An isoleucine sits at the heart of this site, on a short strand where it offers a binder both a backbone to pair with and a greasy side chain to lean against. It belongs to our target, a U2A'/phosphoprotein 32 family A C-terminal domain-containing protein from teleost fish.

Here is the target, possibly a single domain of that protein: LPLTDLEKLSTLILDCNNYSAHVKFPYMPSLTTLWINKNKISNLPIIVEEICCKFPNIKILSMMNNEAAPSYFNGGSLTQYMDYRYVISQIPGLEVLDDTEVQENEREVARKTYRMQRIREGSRRRKELHR

And here is the 68-residue minibinder we started from: MRIESDNAVPLSDDGRFVALPIVDDDGERRLVIVDLDNPDEVLASFPGGLSATADFDGEKLTLTITLA

Here is the predicted structure of the unmutated complex.
């Protein structure tokens, strides 16, 4: 089973470990399913970037019971949970998050919110560069 | 890196790829994936260092890392 076969990994189950958002995965272009529940992920942008970079064909993600994934029992509100889902739904091609299908309206909300944030930050940076 | 066969968990039918629990120089447990044909190069390293299983059904490969 050569290194190429690790690149053919389709499912990775990492539940109940101590991974942070800064974990580094090997490039796994065949991976469609990641379970990383009950870990120590505390930063959504960092873990989203790693997932997008290393798992470009991911379809199913479960990351319940992480600090970055607010839930009923972690003191999270429904609004905070929906914001978390909007951020994660930016992952291209993601079909299921936390055992609940990602809806197209969630992706549309995420695209609008995320795009506006990038536009405002880009404008500020361009103004700073012209100084 | 020195490989101890007593602790190696086979991940492939031919026994070439193994998961090996180690303790690094900082005292942290890790589970490393090693190709025994090239054992000086760790293919992947996961904190937690306990055990792993791999299942290959002829098309799809699943890797599970578990706590003791």
């Amino acid at each position: 089973l050569p290194l190429t076969d690790l690149e053919k990994l389709s499912t990775l189950i990492l539940d109940c470990n101590n991974y942070s958002a800064h974990v580094k995965f090997p490039y796994m272009p065949s991976l469609t399913t990641l379970w990383i529940n009950k870990n120590k992920i505390s930063n959504l942008p960092i873990i989203v970037e790693e997932i997008c970079c290393k798992f470009p064909n991911i379809k199913i993600l479960s990351m319940m019971n992480n600090e970055a994934a607010p839930s009923y029992f972690n003191g999270g509100s429904l609004t905070q949970y929906m914001d978390y889902r909007y951020v994660i739904s930016q992952i291209p091609g993601l079909e299921v998050l936390d055992d609940t299908e990602v809806q197209e309206n969630e992706r549309e909300v995420a695209r609008k919110t995320y795009r506006m944030q990038r536009i405002r930050e880009g404008s500020r940076r361009r103004k700073e560069l012209h100084r | 890196m020195r490989i101890e066969s007593d602790n190696a968990v086979p991940l492939s039918d031919d026994g070439r790829f193994v998961a090996l629990p180690i303790v690094d120089d900082d005292g942290e447990r890790r589970l490393v994936i090693v190709d025994l044909d090239n054992p000086d190069e760790v293919l992947a390293s996961f904190p937690g260092g306990l055990s792993a299983t791999a299942d290959f059904d002829g098309e799809k490969l699943t890797l599970t890392i578990t706590l003791a």

All structures and binding effects were computed, and none was tested at the bench.

At the start, the binder's fifth strand paired with target S10, T11 and that isoleucine, I13. From its third strand, F46 rested against target L12 and Y19. Each mutant was made from the best design so far, which I'll call the parent.

## F46Y and L67F

With F46Y and L67F, the mutant ranked lower than the starting design. The first swap put a hydroxyl on the ring lying against target L12 and Y19, and the second enlarged a loop residue beside target C16 and N17. The complex could not be modelled reliably, so we cannot tell which was at fault.

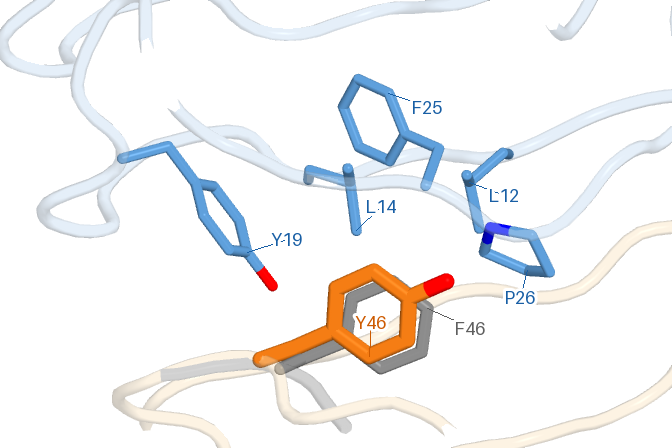
Binder swap F46Y, with the old side chain gray, the new one orange, and target L12, L14, Y19, F25 and P26 blue. Only one of the repeated predictions is pictured each time, with dashes for its possible hydrogen bonds; the text follows the consensus of the predictions, so the two can differ.

## F17Y and L67N

The pair F17Y and L67N scored above the parent, and both were kept. On the binder's first strand, F17 had only grazed target L1 and L3, whereas tyrosine settled against target L6. Binder N67 gave up leucine's contact with target C16 but made a backbone hydrogen bond to target N17, and binder F56 reached target K8. Either swap could have supplied the gain.

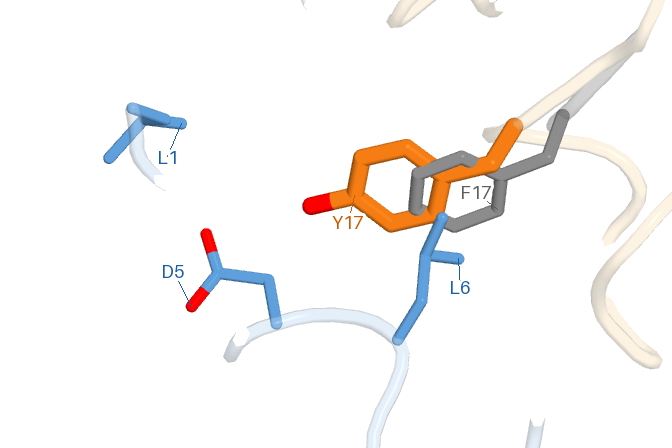
F17Y near target L1, D5 and L6, with the old binder laid onto the new pose.

## F56L and N67L

Predicted affinity was lower with F56L and N67L. On the binder's fourth strand, leucine hardly reached target K8, where phenylalanine had rested. The restored binder L67 kept the hydrogen bond to target N17 and added contact with target N18, while binder K60 left target S10. The looser hold around target K8 and S10 may have been the cost.

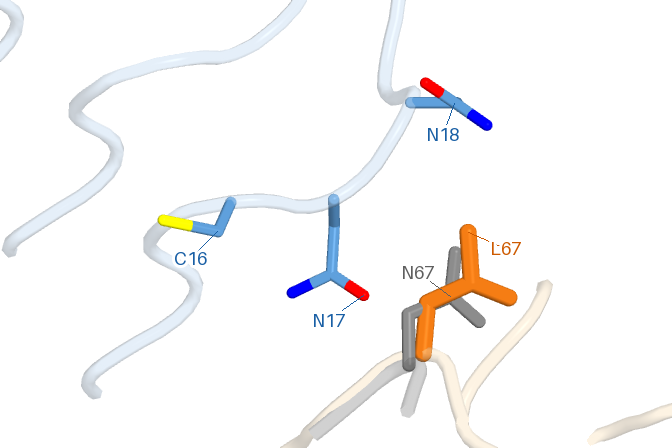
N67L beside target C16, N17 and N18.

## Y17L and E59D

Next came Y17L and E59D, and the modelled interaction got stronger, giving us a new parent. Binder L17 lay against both D5 and L6 of the target helix, so perhaps it fitted there better than a ring. Binder loop position 59 merely brushed target K8 before and after. Elsewhere, target K8 traded binder F56 for L61, and binder L63 gained contact with target L9.

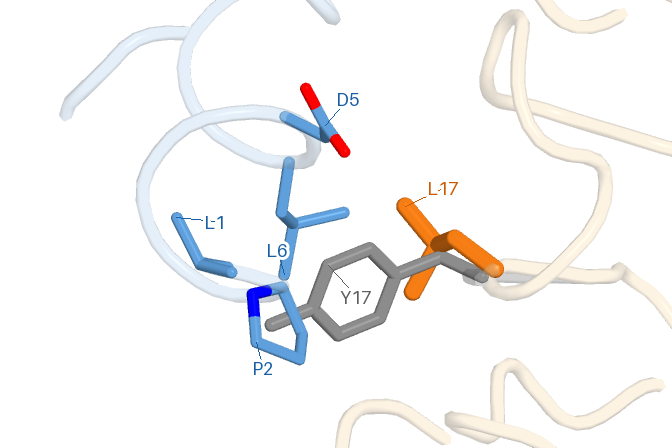
Y17L with target L1, P2, D5 and L6.

## F46Y and D59W

Combining F46Y with D59W gave a mutant that scored far below the parent. Binder F46 had been nestled among target L12, P26 and M28, while D59 was peripheral. No trustworthy arrangement emerged for the mutant. Since that happened both times tyrosine appeared here, I suspect this nonpolar patch disfavors a hydroxyl, though F46Y was never tried alone.

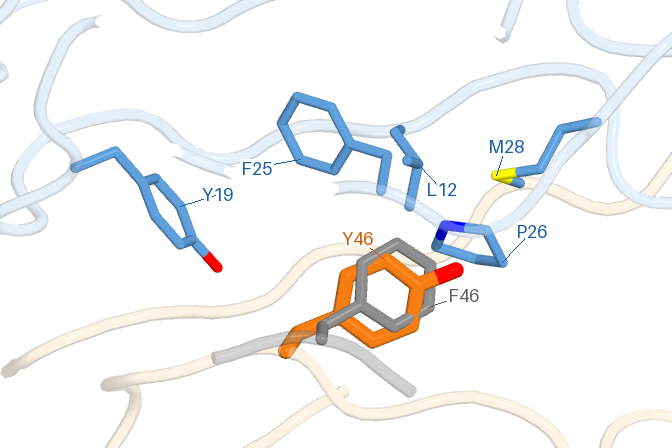
F46Y among target L12, Y19, F25, P26 and M28.

## K60R and I65N

The mutant carrying K60R and I65N, both on the fifth strand, was superior by the score and became the parent. Arginine, like lysine, only skimmed target K8 and S10. Binder N65 lost isoleucine's contact with target L14 but kept the backbone hydrogen bonds to target I13 and N17.

Now consider the neighbors. Binder G49 gained a backbone hydrogen bond to target N17, binder T66 met target D15, and binder N67 switched its hydrogen bond from target N17 to the backbone of C16. A polar residue at binder position 65 may have let this target loop settle more favorably.

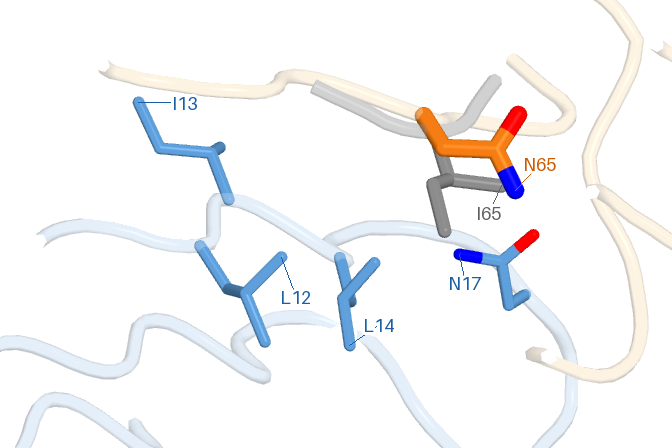
I65N beside target L12, I13, L14 and N17.

## G48Y and N65I

Predicted affinity was far lower after G48Y and N65I. Isoleucine recovered target L14, but the new contacts of binder G49, T66 and N67 disappeared, which fits the idea that they depended on asparagine. The tyrosine scarcely reached target Y19, and replacing a flexible glycine may also have strained that binder loop.

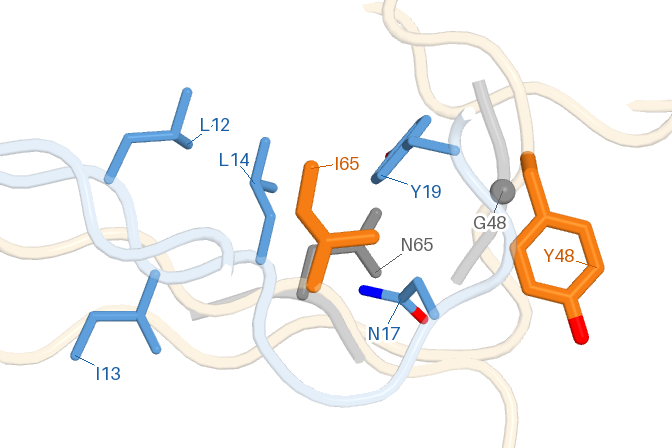
N65I and G48Y with target L12, I13, L14, N17 and Y19.

## D13E and L61F

With D13E and L61F, the design ranked higher, and both swaps went forward. Binder loop position 13 had no lasting target contact in either form. On the fifth strand, F61 lay against target K8 and L9 as leucine had, keeping backbone pairing with K8 and S10 but losing it with T11. Binder R60 also closed onto target K8. The larger ring plausibly filled this spot better, although the pair was never separated.

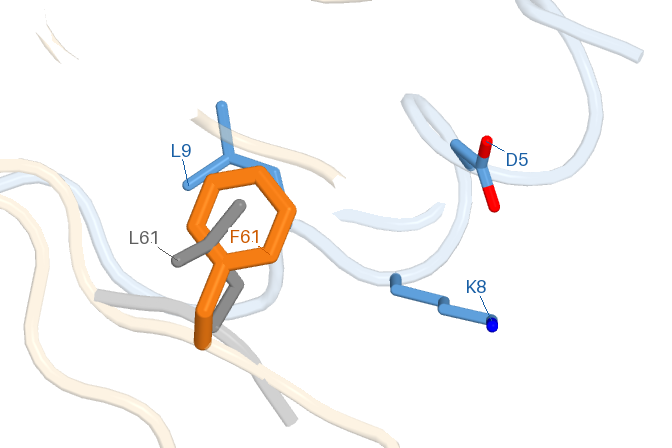
L61F near target D5, K8 and L9.

## T64I and A68S

Swapping in T64I and A68S made the modelled interaction weaker. Binder strand position 64 leaned on target I13 either way, so the greasier side chain found no new partner. At the binder's tail, serine lost alanine's contact with target C16, which may account for the drop.

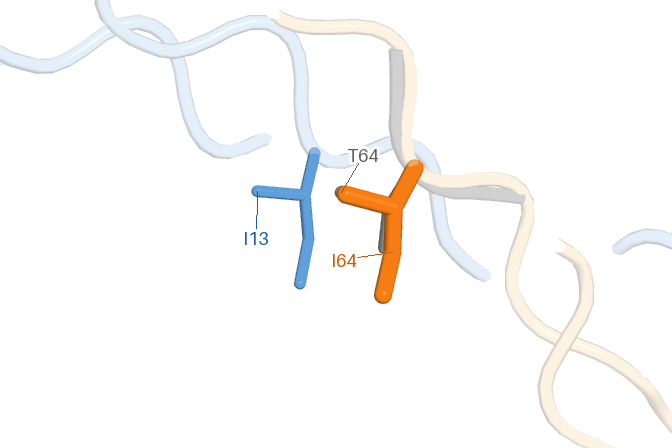
T64I beside target I13.

## L43V and R60H

The L43V and R60H mutant was inferior by the score. Valine, on the third strand, made firmer contact with target L6, but histidine held only target S10 where arginine had also covered K8. Binder S12 lost target D5, and binder D35 replaced D14 as the like charge near that residue. Histidine's shorter reach is one possible cause.

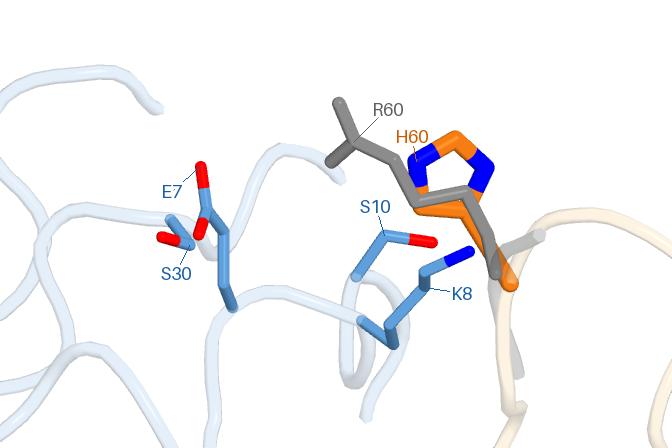
R60H with target E7, K8, S10 and S30.

## L43V and F61N

Paired with F61N, L43V ranked far lower than the parent. This time valine met target L3. Asparagine stayed against target K8 and L9 and hydrogen-bonded with K8, S10 and T11, yet binder R60 came away from target K8 and S10, and binder I33 from target L6. Hydrogen bonds apparently could not stand in for a large nonpolar side chain.

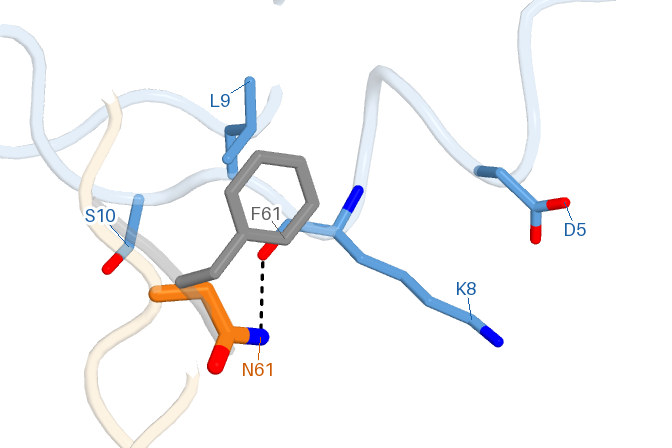
F61N near target D5, K8, L9 and S10.

## R16S and L43R

R16S and L43R left predicted affinity about the same, so the parent stayed. Binder loop residue 16 went from no stable contact to a glancing one with target D5, and position 43 only brushed target L6 as either leucine or arginine. Both seem to have been too peripheral to matter much.

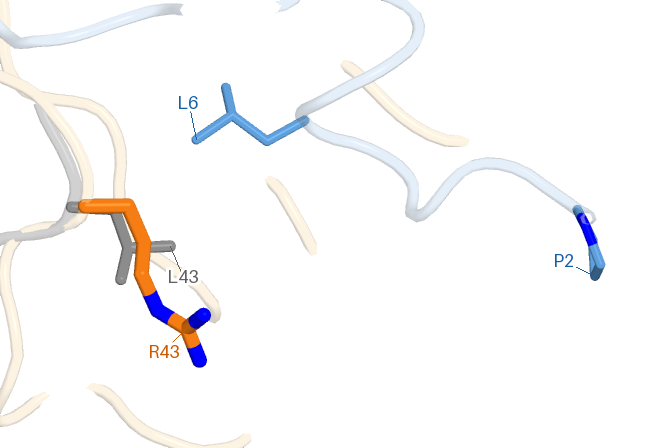
L43R beside target P2 and L6.

## L17V and D59N

The modelled interaction got much weaker with L17V and D59N. Binder L17 had rested on target D5 and L6, and valine, just a carbon smaller, held neither. Binder position 59 lost its charge but remained at the fringe of target K8. The lost grip on the helix looks the likelier explanation.

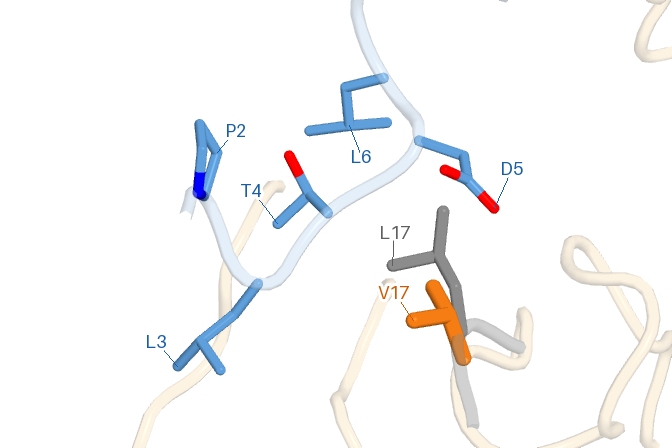
L17V with target P2, L3, T4, D5 and L6.

## A44L and L63A

Together, A44L and L63A scored far below the parent. Binder A44 had sat against target P26, and binder L63, in the middle of the paired strand, against target L9 and L12. The mutant could not be placed with confidence. Crowding at the first position or a cavity at the second would each be a reasonable guess.

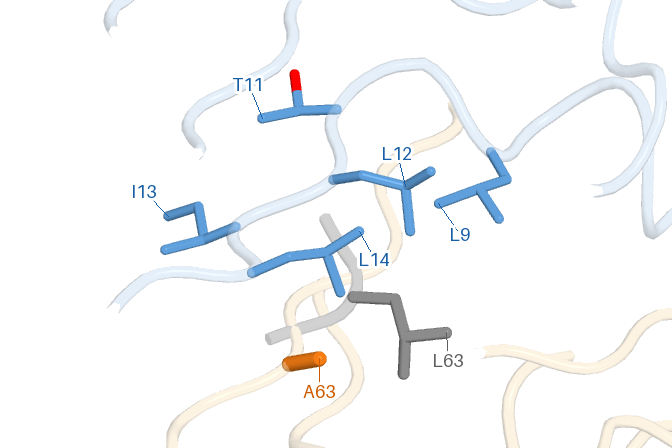
L63A with target L9, T11, L12, I13 and L14, the mutant laid onto the parent's pose.

## R60N and N65I

A mutant with R60N and N65I was greatly inferior by the score. Binder N60 kept target S10 but lost K8, and binder L17 slipped off target L6. Isoleucine again regained target L14, and again binder G49 lost its hydrogen bond to target N17 and binder T66 left target D15. That repetition points toward asparagine at binder position 65, though each reversal had a companion swap.

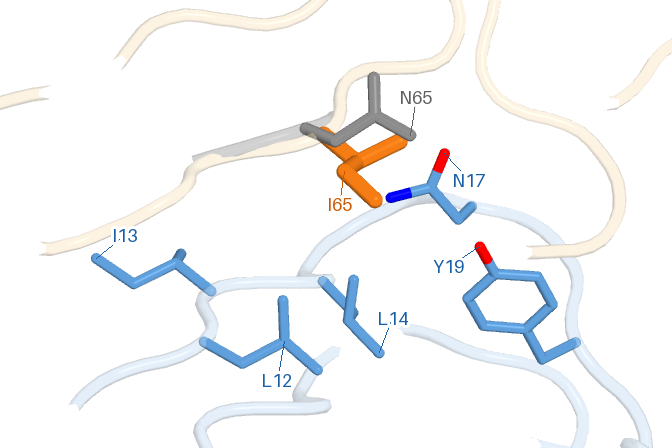
N65I among target L12, I13, L14, N17 and Y19.

## R60L and T66N

Predicted affinity came out lower for R60L and T66N, both on the fifth strand. Leucine preserved arginine's contacts with target K8 and S10, without the charge. Binder N66 exchanged threonine's steady contact with target D15 for faint ones with D15, C16 and N17. Either loss could have mattered.

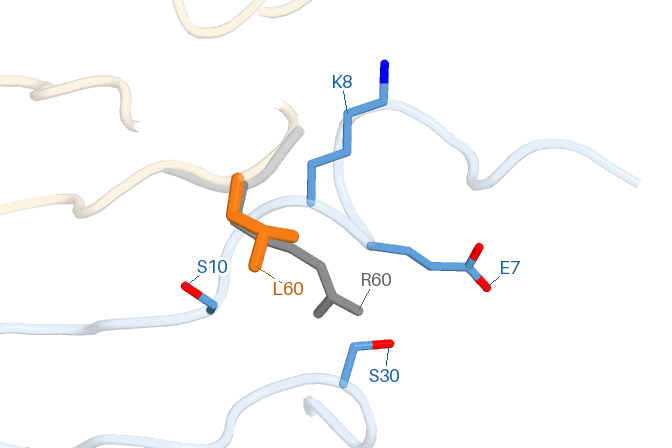
R60L with target E7, K8, S10 and S30.

## What this target wants

The best design was the one formed by adding D13E and L61F. It ranked far higher than the start, had a confidently predicted interface, and carried D13E, F17L, E59D, K60R, L61F, I65N and L67N.

Here is its sequence: MRIESDNAVPLSEDGRLVALPIVDDDGERRLVIVDLDNPDEVLASFPGGLSATADFDGDRFTLTNTNA

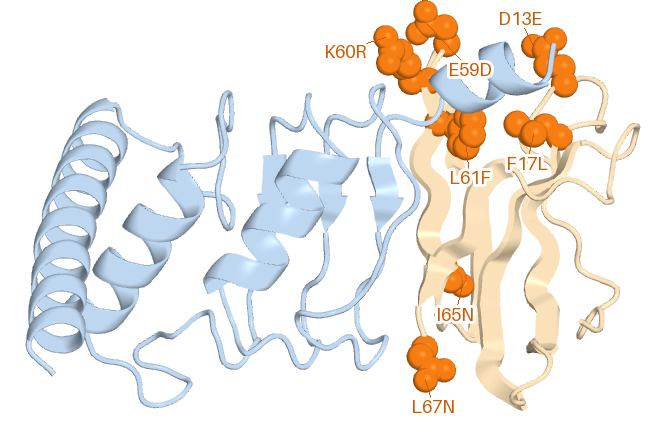
The whole final complex, with the target pale blue, the binder pale orange, and side chains that differ from the start as orange spheres.

So what should you take home, remembering that swaps always came in pairs? The predictions favor a binder whose residues 61 to 67 pair with the target backbone between K8 and C16, with T62 and T64 against target I13. Toward the target helix, they favor substantial nonpolar side chains: binder F61 and L63 over target L9, and binder L17 reaching target D5 and L6. Alongside, they favor a long arginine at binder position 60, and binder A44 and F46 against the patch around target P26.

Toward the target's D15 to N17 loop, the predicted preference turns polar, with binder N65, T66 and N67. Designs fared worse when they included smaller side chains at binder positions 17, 60, 61 or 63, a hydroxyl on binder F46, or a return to isoleucine at binder position 65, so those are the swaps the predictions suggest avoiding.